# Mutating a helical minibinder against guanylate kinase

The target was guanylate kinase from the Terrabacteria group, or possibly one domain of it.

Target sequence: MNKKGFVIIFSGPSGVGKGTICQELFKHPELNLAYSVSMTTREKRANEVEGVNYFFVDKARFQEAIANDELLEYAEFVGNYYGTPKQYCEEQTNQGKNVLLEIEVQGATQVLAKNINAVSIFLIPPSLAELESRIRGRKSEAEDVLQARLAKAADELPLQKNYDYVVVNNTVDQATNEIIAILKKEIAQR

Starting minibinder: MTLYEKKEKLRKKYAKIMEKYRKILKKELTKAGFTPEQTFKIVTAVLLIFRLEMKEDVKKLEEEDQ

Predicted starting complex, target first:
Amino acid sequence: MNKKGFVIIFSGPSGVGKGTICQELFKHPELNLAYSVSMTTREKRANEVEGVNYFFVDKARFQEAIANDELLEYAEFVGNYYGTPKQYCEEQTNQGKNVLLEIEVQGATQVLAKNINAVSIFLIPPSLAELESRIRGRKSEAEDVLQARLAKAADELPLQKNYDYVVVNNTVDQATNEIIAILKKEIAQR
Amino acid sequence: MTLYEKKEKLRKKYAKIMEKYRKILKKELTKAGFTPEQTFKIVTAVLLIFRLEMKEDVKKLEEEDQ
């Protein structure tokens, strides 16, 4: 009989490097991770596959999903909705997979408020100055856009108190190894 | 009962309470004329208070296990 998996809520301020660490975690098969497949109202692109990249739906179907409480979380981005289907996560955890939700703070807060069987991890930069340096080094943006992103990150940092674990992203390897250790401990306890 | 089992029992207790309050608050705030956005923000804030209380209770369980 397969041991039931759990949901992993992986969040942190924009620009902290969640995506890179997420990619590293999937290189570790011992964690038995599954990607979350989101529902979206965005049109499918030619190189995308239904049920793999997203569950592509129209707005009427998305509104129905909200009304029927089918989503763990949802958000709007550039005129399109994105949400995490409860059923997909339950199917994966029932198979013993640990479902990694790499999501923005707004969505993570919705999942935390549902208090499901999850392990929550908040990734923070070593300092706001370090976050600023990382954002400036990646691409050239207008100063007002950069300052807005930094202000948003500063407002989001206190939300770490709602998470089970807080990990500082000094280096990708250090943060990845800490998260692996956390997840192995949680797997072993369960 | 293991420490994990005690924590899981506590999580289930809070999850049940939080879901009950989510439904009640959503209904009452909507009835009182709050917009869906206002209702969502207020309900979420209340539910996170329950979560913080749960986290404090978990710390107490961990301290007792030592």
């Amino acid at each position: 009989m397969n041991k039931k998996g759990f949901v992993i809520i992986f969040s942190g301020p924009s620009g902290v490097g969640k995506g890179t660490i997420c990619q590293e975690l999937f290189k570790h098969p011992e964690l038995n991770l599954a990607y979350s497949v989101s529902m979206t109202t965005r049109e499918k692109r030619a190189n995308e596959v239904e049920g793999v990249n997203y569950f592509f739906v129209d707005k009427a179907r998305f509104q129905e999903a909200i009304a029927n409480d089918e989503l763990l979380e949802y958000a709007e981005f550039v005129g399109n909705y994105y949400g995490t289907p409860k059923q997909y996560c339950e199917e994966q955890t029932n198979q013993g997979k640990n479902v990694l939700l790499e999501i923005e703070v707004q969505g993570a807060t919705q999942v935390l408020a549902k208090n499901i069987n999850a392990v929550s991890i908040f990734l923070i930069p070593p300092s706001l100055a370090e976050l600023e340096s990382r954002i400036r080094g990646r691409k050239s943006e207008a100063e007002d856009v950069l300052q807005a992103r930094l202000a948003k990150a500063a407002d989001e940092l206190p939300l770490q108190k709602n998470y089970d674990y807080v990990v500082v992203n000094n280096t990708v390897d250090q943060a990845t190894n800490e998260i692996i250790a956390i997840l192995k401990k949680e797997i072993a306890q369960r | 009962m293991t420490l994990y089992e005690k924590k899981e029992k506590l999580r289930k207790k809070y999850a049940k309470i939080m879901e009950k309050y989510r439904k009640i608050l959503k209904k009452e705030l909507t009835k009182a004329g709050f917009t869906p956005e206002q209702t969502f923000k207020i309900v979420t804030a209340v539910l996170l208070i329950f979560r913080l209380e749960m986290k404090e209770d978990v710390k107490k369980l961990e301290e007792e296990d030592q």

All structures and binding effects described here were predicted from modelled interfaces, not measured.

The 66-residue binder met the target with two helices. On helix 1, Arg11 and Met18 lay around the target loop beginning at Asn115, while Tyr4 rested on the target's C-terminal end. On helix 2, Phe40, Leu47 and Leu48 covered the target helix spanning Thr109 to Ala113, and Arg51, Leu52 and Lys55 reached the target stretch from Lys161 to Asp164.

## L48M

The first variant, L48M on helix 2, ranked worse than the starting design. Leu48 had rested against the target's Thr109 and Ala113, and methionine reached Leu112 and Asn162 as well. However, binder Arg51 lost its hydrogen bond to target Asn115. That loss, or the cost of ordering a more flexible side chain, may have outweighed the extra packing.

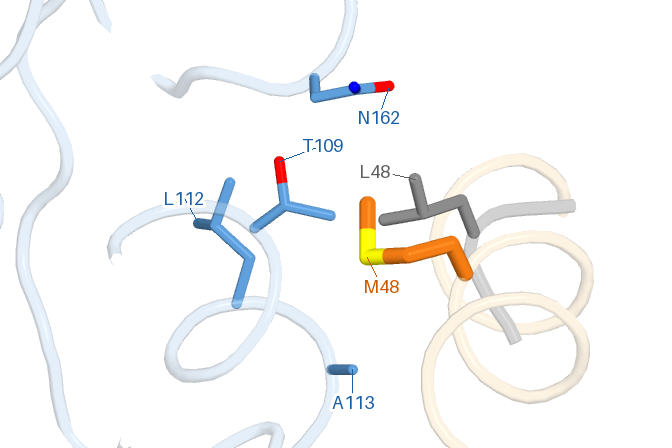
L48M, with the old side chain in gray, the new one in orange and target Thr109, Leu112, Ala113 and Asn162 in blue. Each close-up shows one of several predicted models, with close polar atoms joined by dashes; only those that persist from model to model count as bonds in the text.

## Y4T/R11S/A15L

Y4T/R11S/A15L, all on helix 1, was predicted to be severely damaging. In the starting design, Tyr4 had leaned on target Gln189 and Arg190, Arg11 had hydrogen-bonded to target Asn115, and Ala15 had grazed target Lys114 and Asn115. The variant could not be placed reliably, so lost contacts and crowding by leucine were both only possible explanations.

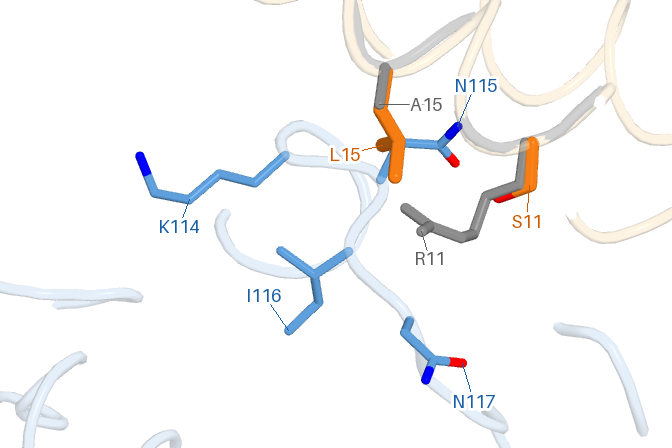
R11S and A15L, overlaid on the earlier pose, beside target Lys114 through Asn117.

## Y4L/Y14R/F40Y

Y4L/Y14R/F40Y gave a poorer predicted binder than the start. Tyr40 kept phenylalanine's contact with target Gln110, added packing on Ile66 and Tyr74, and hydrogen-bonded to Gln110 and Lys114. Binder position 14 still only brushed target Asn115. Elsewhere on helix 1, Leu4 no longer reached target Arg190, Arg11 lost target Ile116, and Met18 lost target Ala113. Those losses may have outweighed the gains on helix 2.

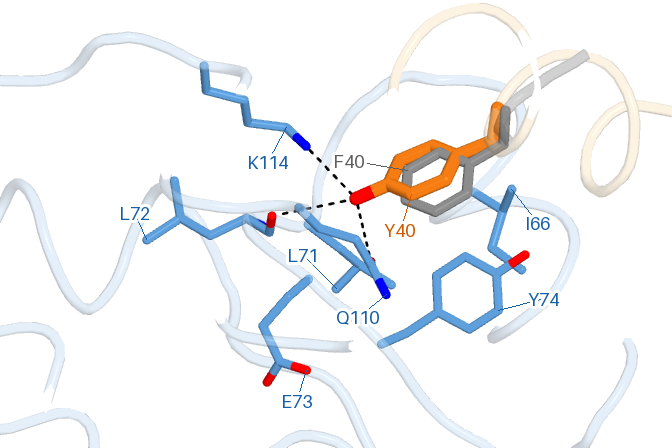
F40Y, with the old binder overlaid on the new pose, near target Ile66, Tyr74, Gln110 and Lys114.

## T44I

T44I, on helix 2, was predicted to stabilize the complex. Threonine had scarcely reached target Thr109, whereas isoleucine settled against Gln110 and Ala113. Both side chains are beta-branched, but isoleucine is larger and has no hydroxyl, so it probably extended the nonpolar face formed by binder Phe40, Leu47 and Leu48. This became the best design so far.

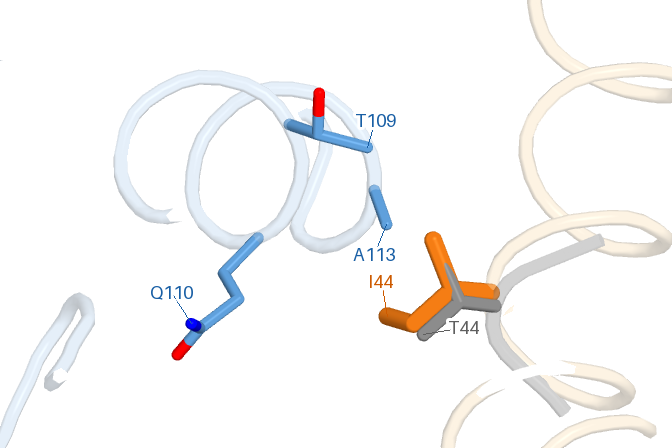
T44I beside target Thr109, Gln110 and Ala113.

## R11I/L47A/L52F

Adding R11I/L47A/L52F to the T44I design was expected to yield a much weaker binder. Arg11 had held the target's Asn115 loop, Leu47 had covered target Ala113, and Leu52 had lain against target Lys161. No dependable pose emerged. Losing the arginine and trimming Leu47 could each have loosened the fit, but this variant could not separate the effects.

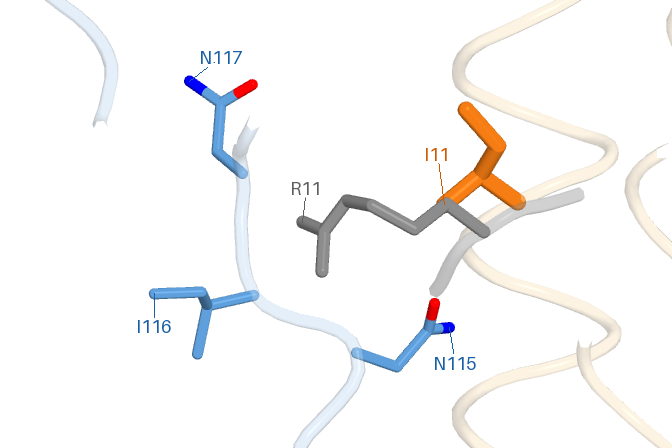
R11I next to target Asn115, Ile116 and Asn117.

## A15S/K55L/D57E

A15S/K55L/D57E was predicted to be advantageous. On helix 1, where Ala15 had made only glancing contact, serine formed hydrogen bonds with target Asn115, including its backbone. On helix 2, Lys55 had been hydrogen-bonding to the backbone of target Lys161 and Tyr163 in the T44I design; leucine packed against Asn162 instead, as binder Leu52 now did too. Position 57 made no lasting target contact before or after, and binder Arg51 lost its bond to target Asn115.

A small hydroxyl beside a polar loop and the new packing were both plausible contributors. All three mutations joined T44I in the best design so far.

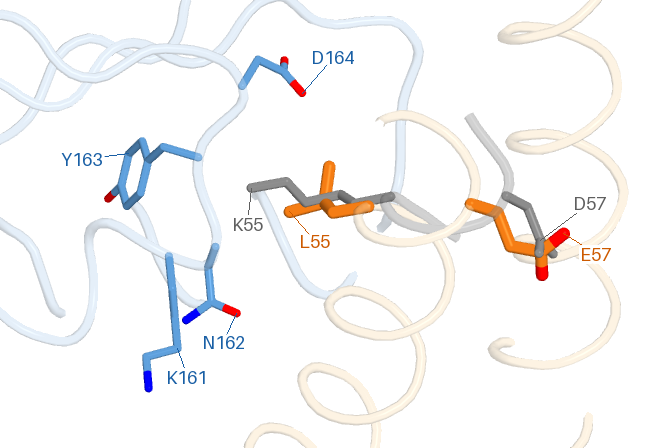
K55L and D57E with target Lys161 through Asp164.

## I44V/L48I/L52F

The helix 2 combination I44V/L48I/L52F ranked worse than the best design so far. Val44 kept target Gln110 but traded Ala113 for Thr109. Ile48 touched the same residues as leucine had, and Phe52 kept target Lys161 but lost Asn162. All three positions remained hydrophobic, suggesting that shape mattered as well as greasiness.

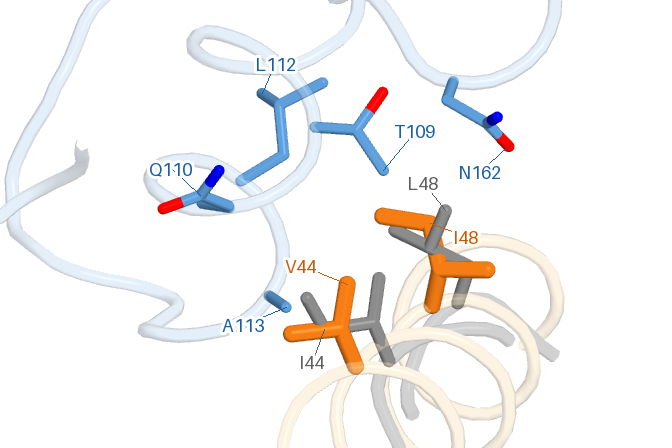
I44V and L48I near target Thr109, Gln110, Leu112 and Ala113.

## R11A

On its own, R11A was predicted to destabilize the complex greatly. This helix 1 arginine had hydrogen-bonded to the backbone of target Asn115 and stretched along Ile116 and Asn117, while its own backbone also bonded to Asn115. The alanine variant had no trustworthy pose, presumably because a methyl group offers neither arginine's reach nor its side-chain hydrogen-bond donors.

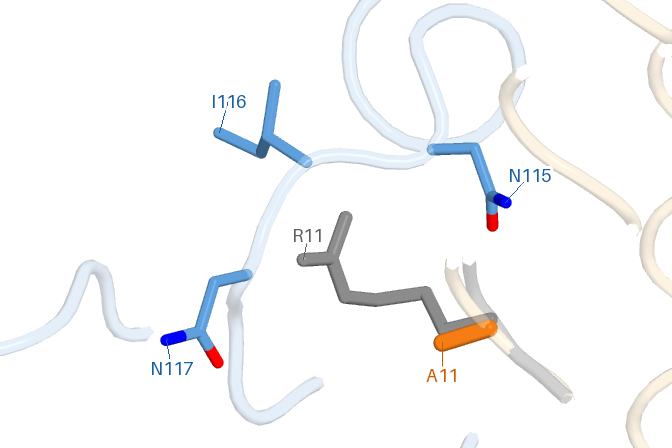
R11A, superimposed on the earlier pose, with target Asn115, Ile116 and Asn117.

## S15L/L48V/L55V

S15L/L48V/L55V ranked far worse. It removed the hydroxyl with which Ser15 had engaged target Asn115, and shortened the leucines facing the target's Thr109 to Ala113 helix and Asn162. Valine is also a poorer helix former than leucine. Any of these changes might have contributed, and the new contacts were too uncertain to interpret.

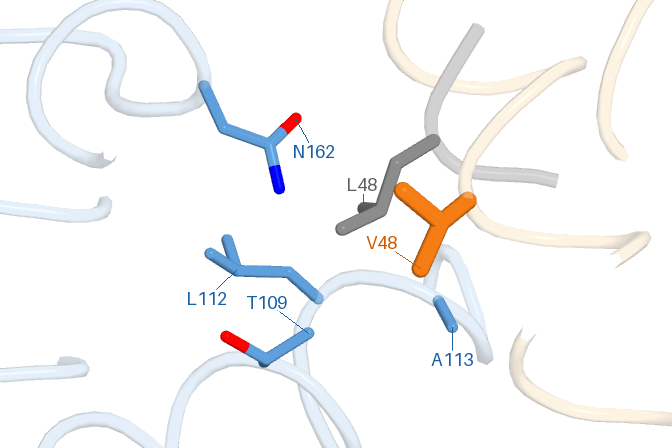
L48V with target Thr109, Leu112, Ala113 and Asn162.

## Y14H/L48Y/R51A

With Y14H/L48Y/R51A, the design was a far poorer predicted binder. Tyr14 had been peripheral, but Arg51 had packed against target Leu112, hydrogen-bonded to Ser120 and the Asn162 backbone, and formed a salt bridge with Asp164. Alanine cannot supply that polar network, and tyrosine may have been too bulky at binder position 48. Without a reliable pose, neither explanation could be confirmed.

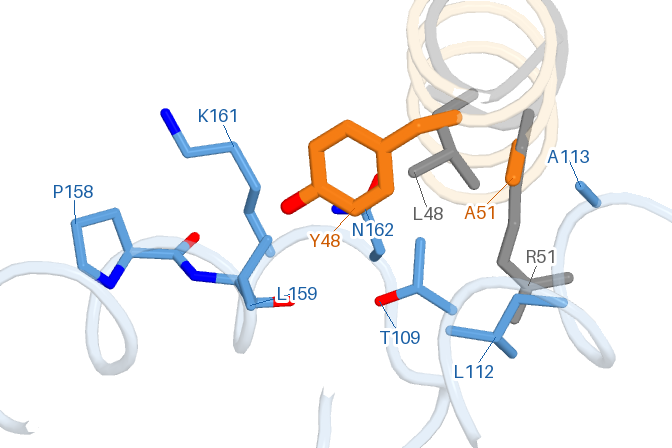
R51A and L48Y, overlaid on the earlier pose, near target Thr109, Leu112, Ala113, Lys161 and Asn162.

## F40Q/L48A/L55P

F40Q/L48A/L55P was predicted to be highly damaging. Phe40 had covered target Tyr74 and Gln110, Leu48 had sat on the target helix, and Leu55 had met target Asn162. The variant's placement was unresolved. Glutamine and alanine probably eroded the nonpolar face, while proline, lacking a backbone amide hydrogen, may have distorted helix 2.

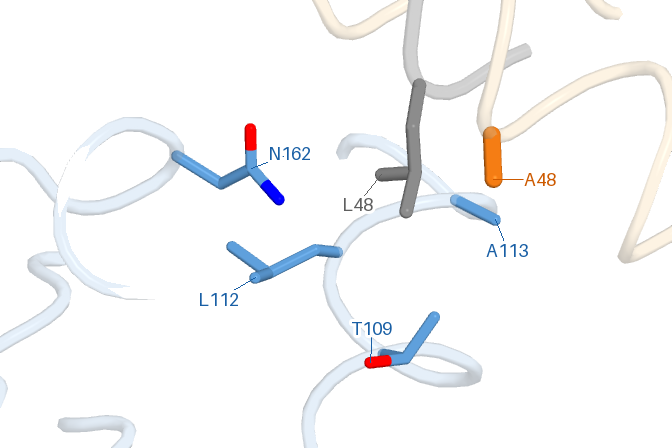
L48A with target Thr109, Leu112, Ala113 and Asn162.

## R11M

The R11M variant was expected to be a much weaker binder than the best design so far. Methionine retains much of the length that arginine had laid along target Ile116 and Asn117, yet no convincing pose was found. Length alone thus seemed insufficient, pointing to arginine's charged tip and its hydrogen bonding to the target's Asn115 backbone.

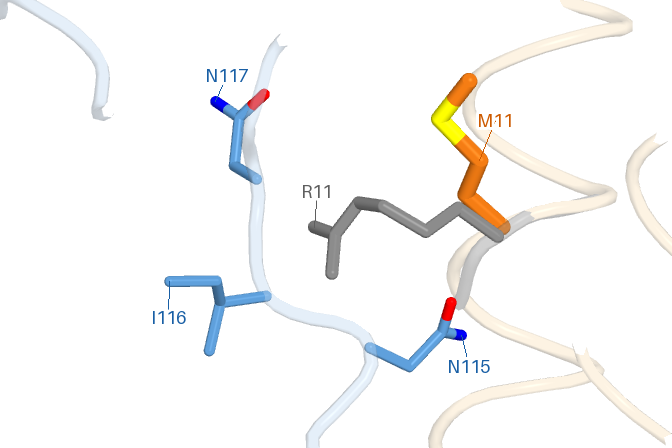
R11M, superimposed on the earlier pose, beside target Asn115, Ile116 and Asn117.

## M54E

M54E, on helix 2, was predicted to destabilize the complex. Methionine's packing against target Asn115 gave way to a hydrogen bond, and binder Leu48 lost contact with target Leu112. Pulling a carboxylate away from water is costly, and the new bond may not have repaid both that cost and the lost packing.

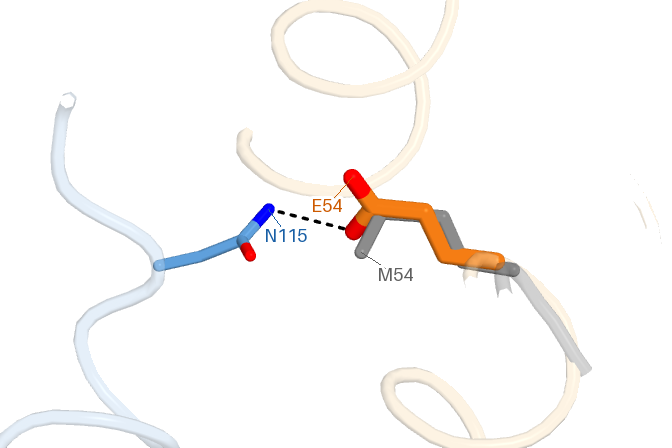
M54E beside target Asn115.

## L52T

L52T was predicted to be tolerated, ranking about level with the best design so far. Leucine had rested on target Lys161 and Asn162, whereas threonine hydrogen-bonded to Asn162. Binder Tyr4 and Arg51 also gained hydrogen bonds, to target Asn117 and Asn115 respectively. Polar gains apparently balanced the lost packing, and the mutation was not carried forward.

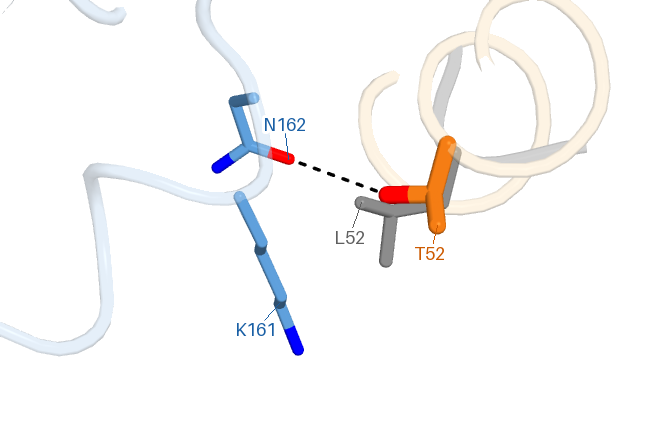
L52T next to target Lys161 and Asn162.

## I44T

I44T, which restored the starting residue, ranked worse. Isoleucine's packing against target Gln110 and Ala113 dwindled to faint contact with Thr109 and Ala113, and binder Leu48 slipped away from target Leu112. This mirrored T44I and suggested that Ile44 also helped seat its neighbor one helical turn away, so it was retained.

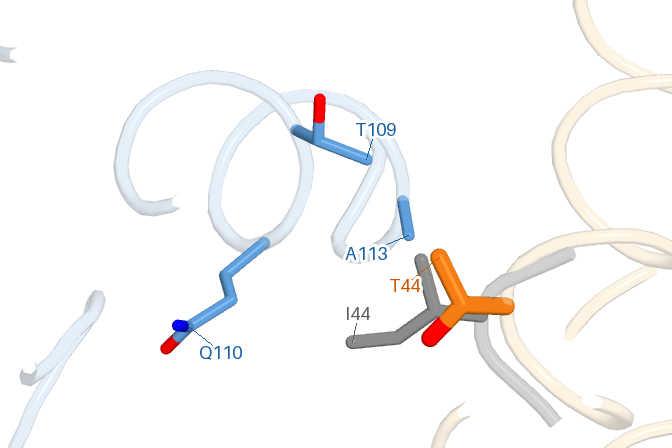
I44T beside target Thr109, Gln110 and Ala113.

## The final design: A15S/T44I/K55L/D57E

The best design overall: MTLYEKKEKLRKKYSKIMEKYRKILKKELTKAGFTPEQTFKIVIAVLLIFRLEMLEEVKKLEEEDQ

It ranked far better than the starting design, and its interface was predicted with confidence.

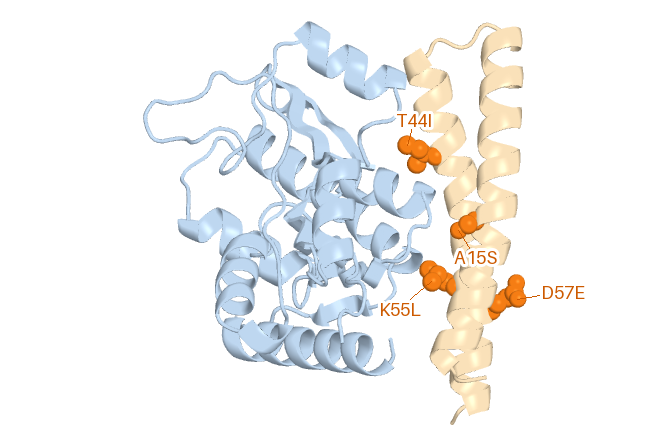
The final complex, with the target in pale blue, the binder in pale orange and the side chains changed by A15S/T44I/K55L/D57E as orange spheres.

## What this target wants from a binder

At the target's Asn115 loop, the predictions favored arginine at binder position 11, where neither alanine nor methionine could substitute, and methionine over glutamate at 54. A small hydrogen-bonding serine at 15 and a leucine at 55, facing target Asn162, were favored as part of a group that included Glu57.

Against the target's Thr109 to Ala113 helix, they favored a well-fitted nonpolar face, with Ile44 and Leu48 alongside Phe40 and Leu47. Binder Arg51, paired with target Asp164, looked worth keeping, although it was never mutated alone. Position 52 accepted either leucine's packing or threonine's hydrogen bond.

The predictions argued against replacing Arg11 or Leu48, putting threonine at 44 or placing glutamate at 54, even where the new side chain offered extra packing or a fresh hydrogen bond.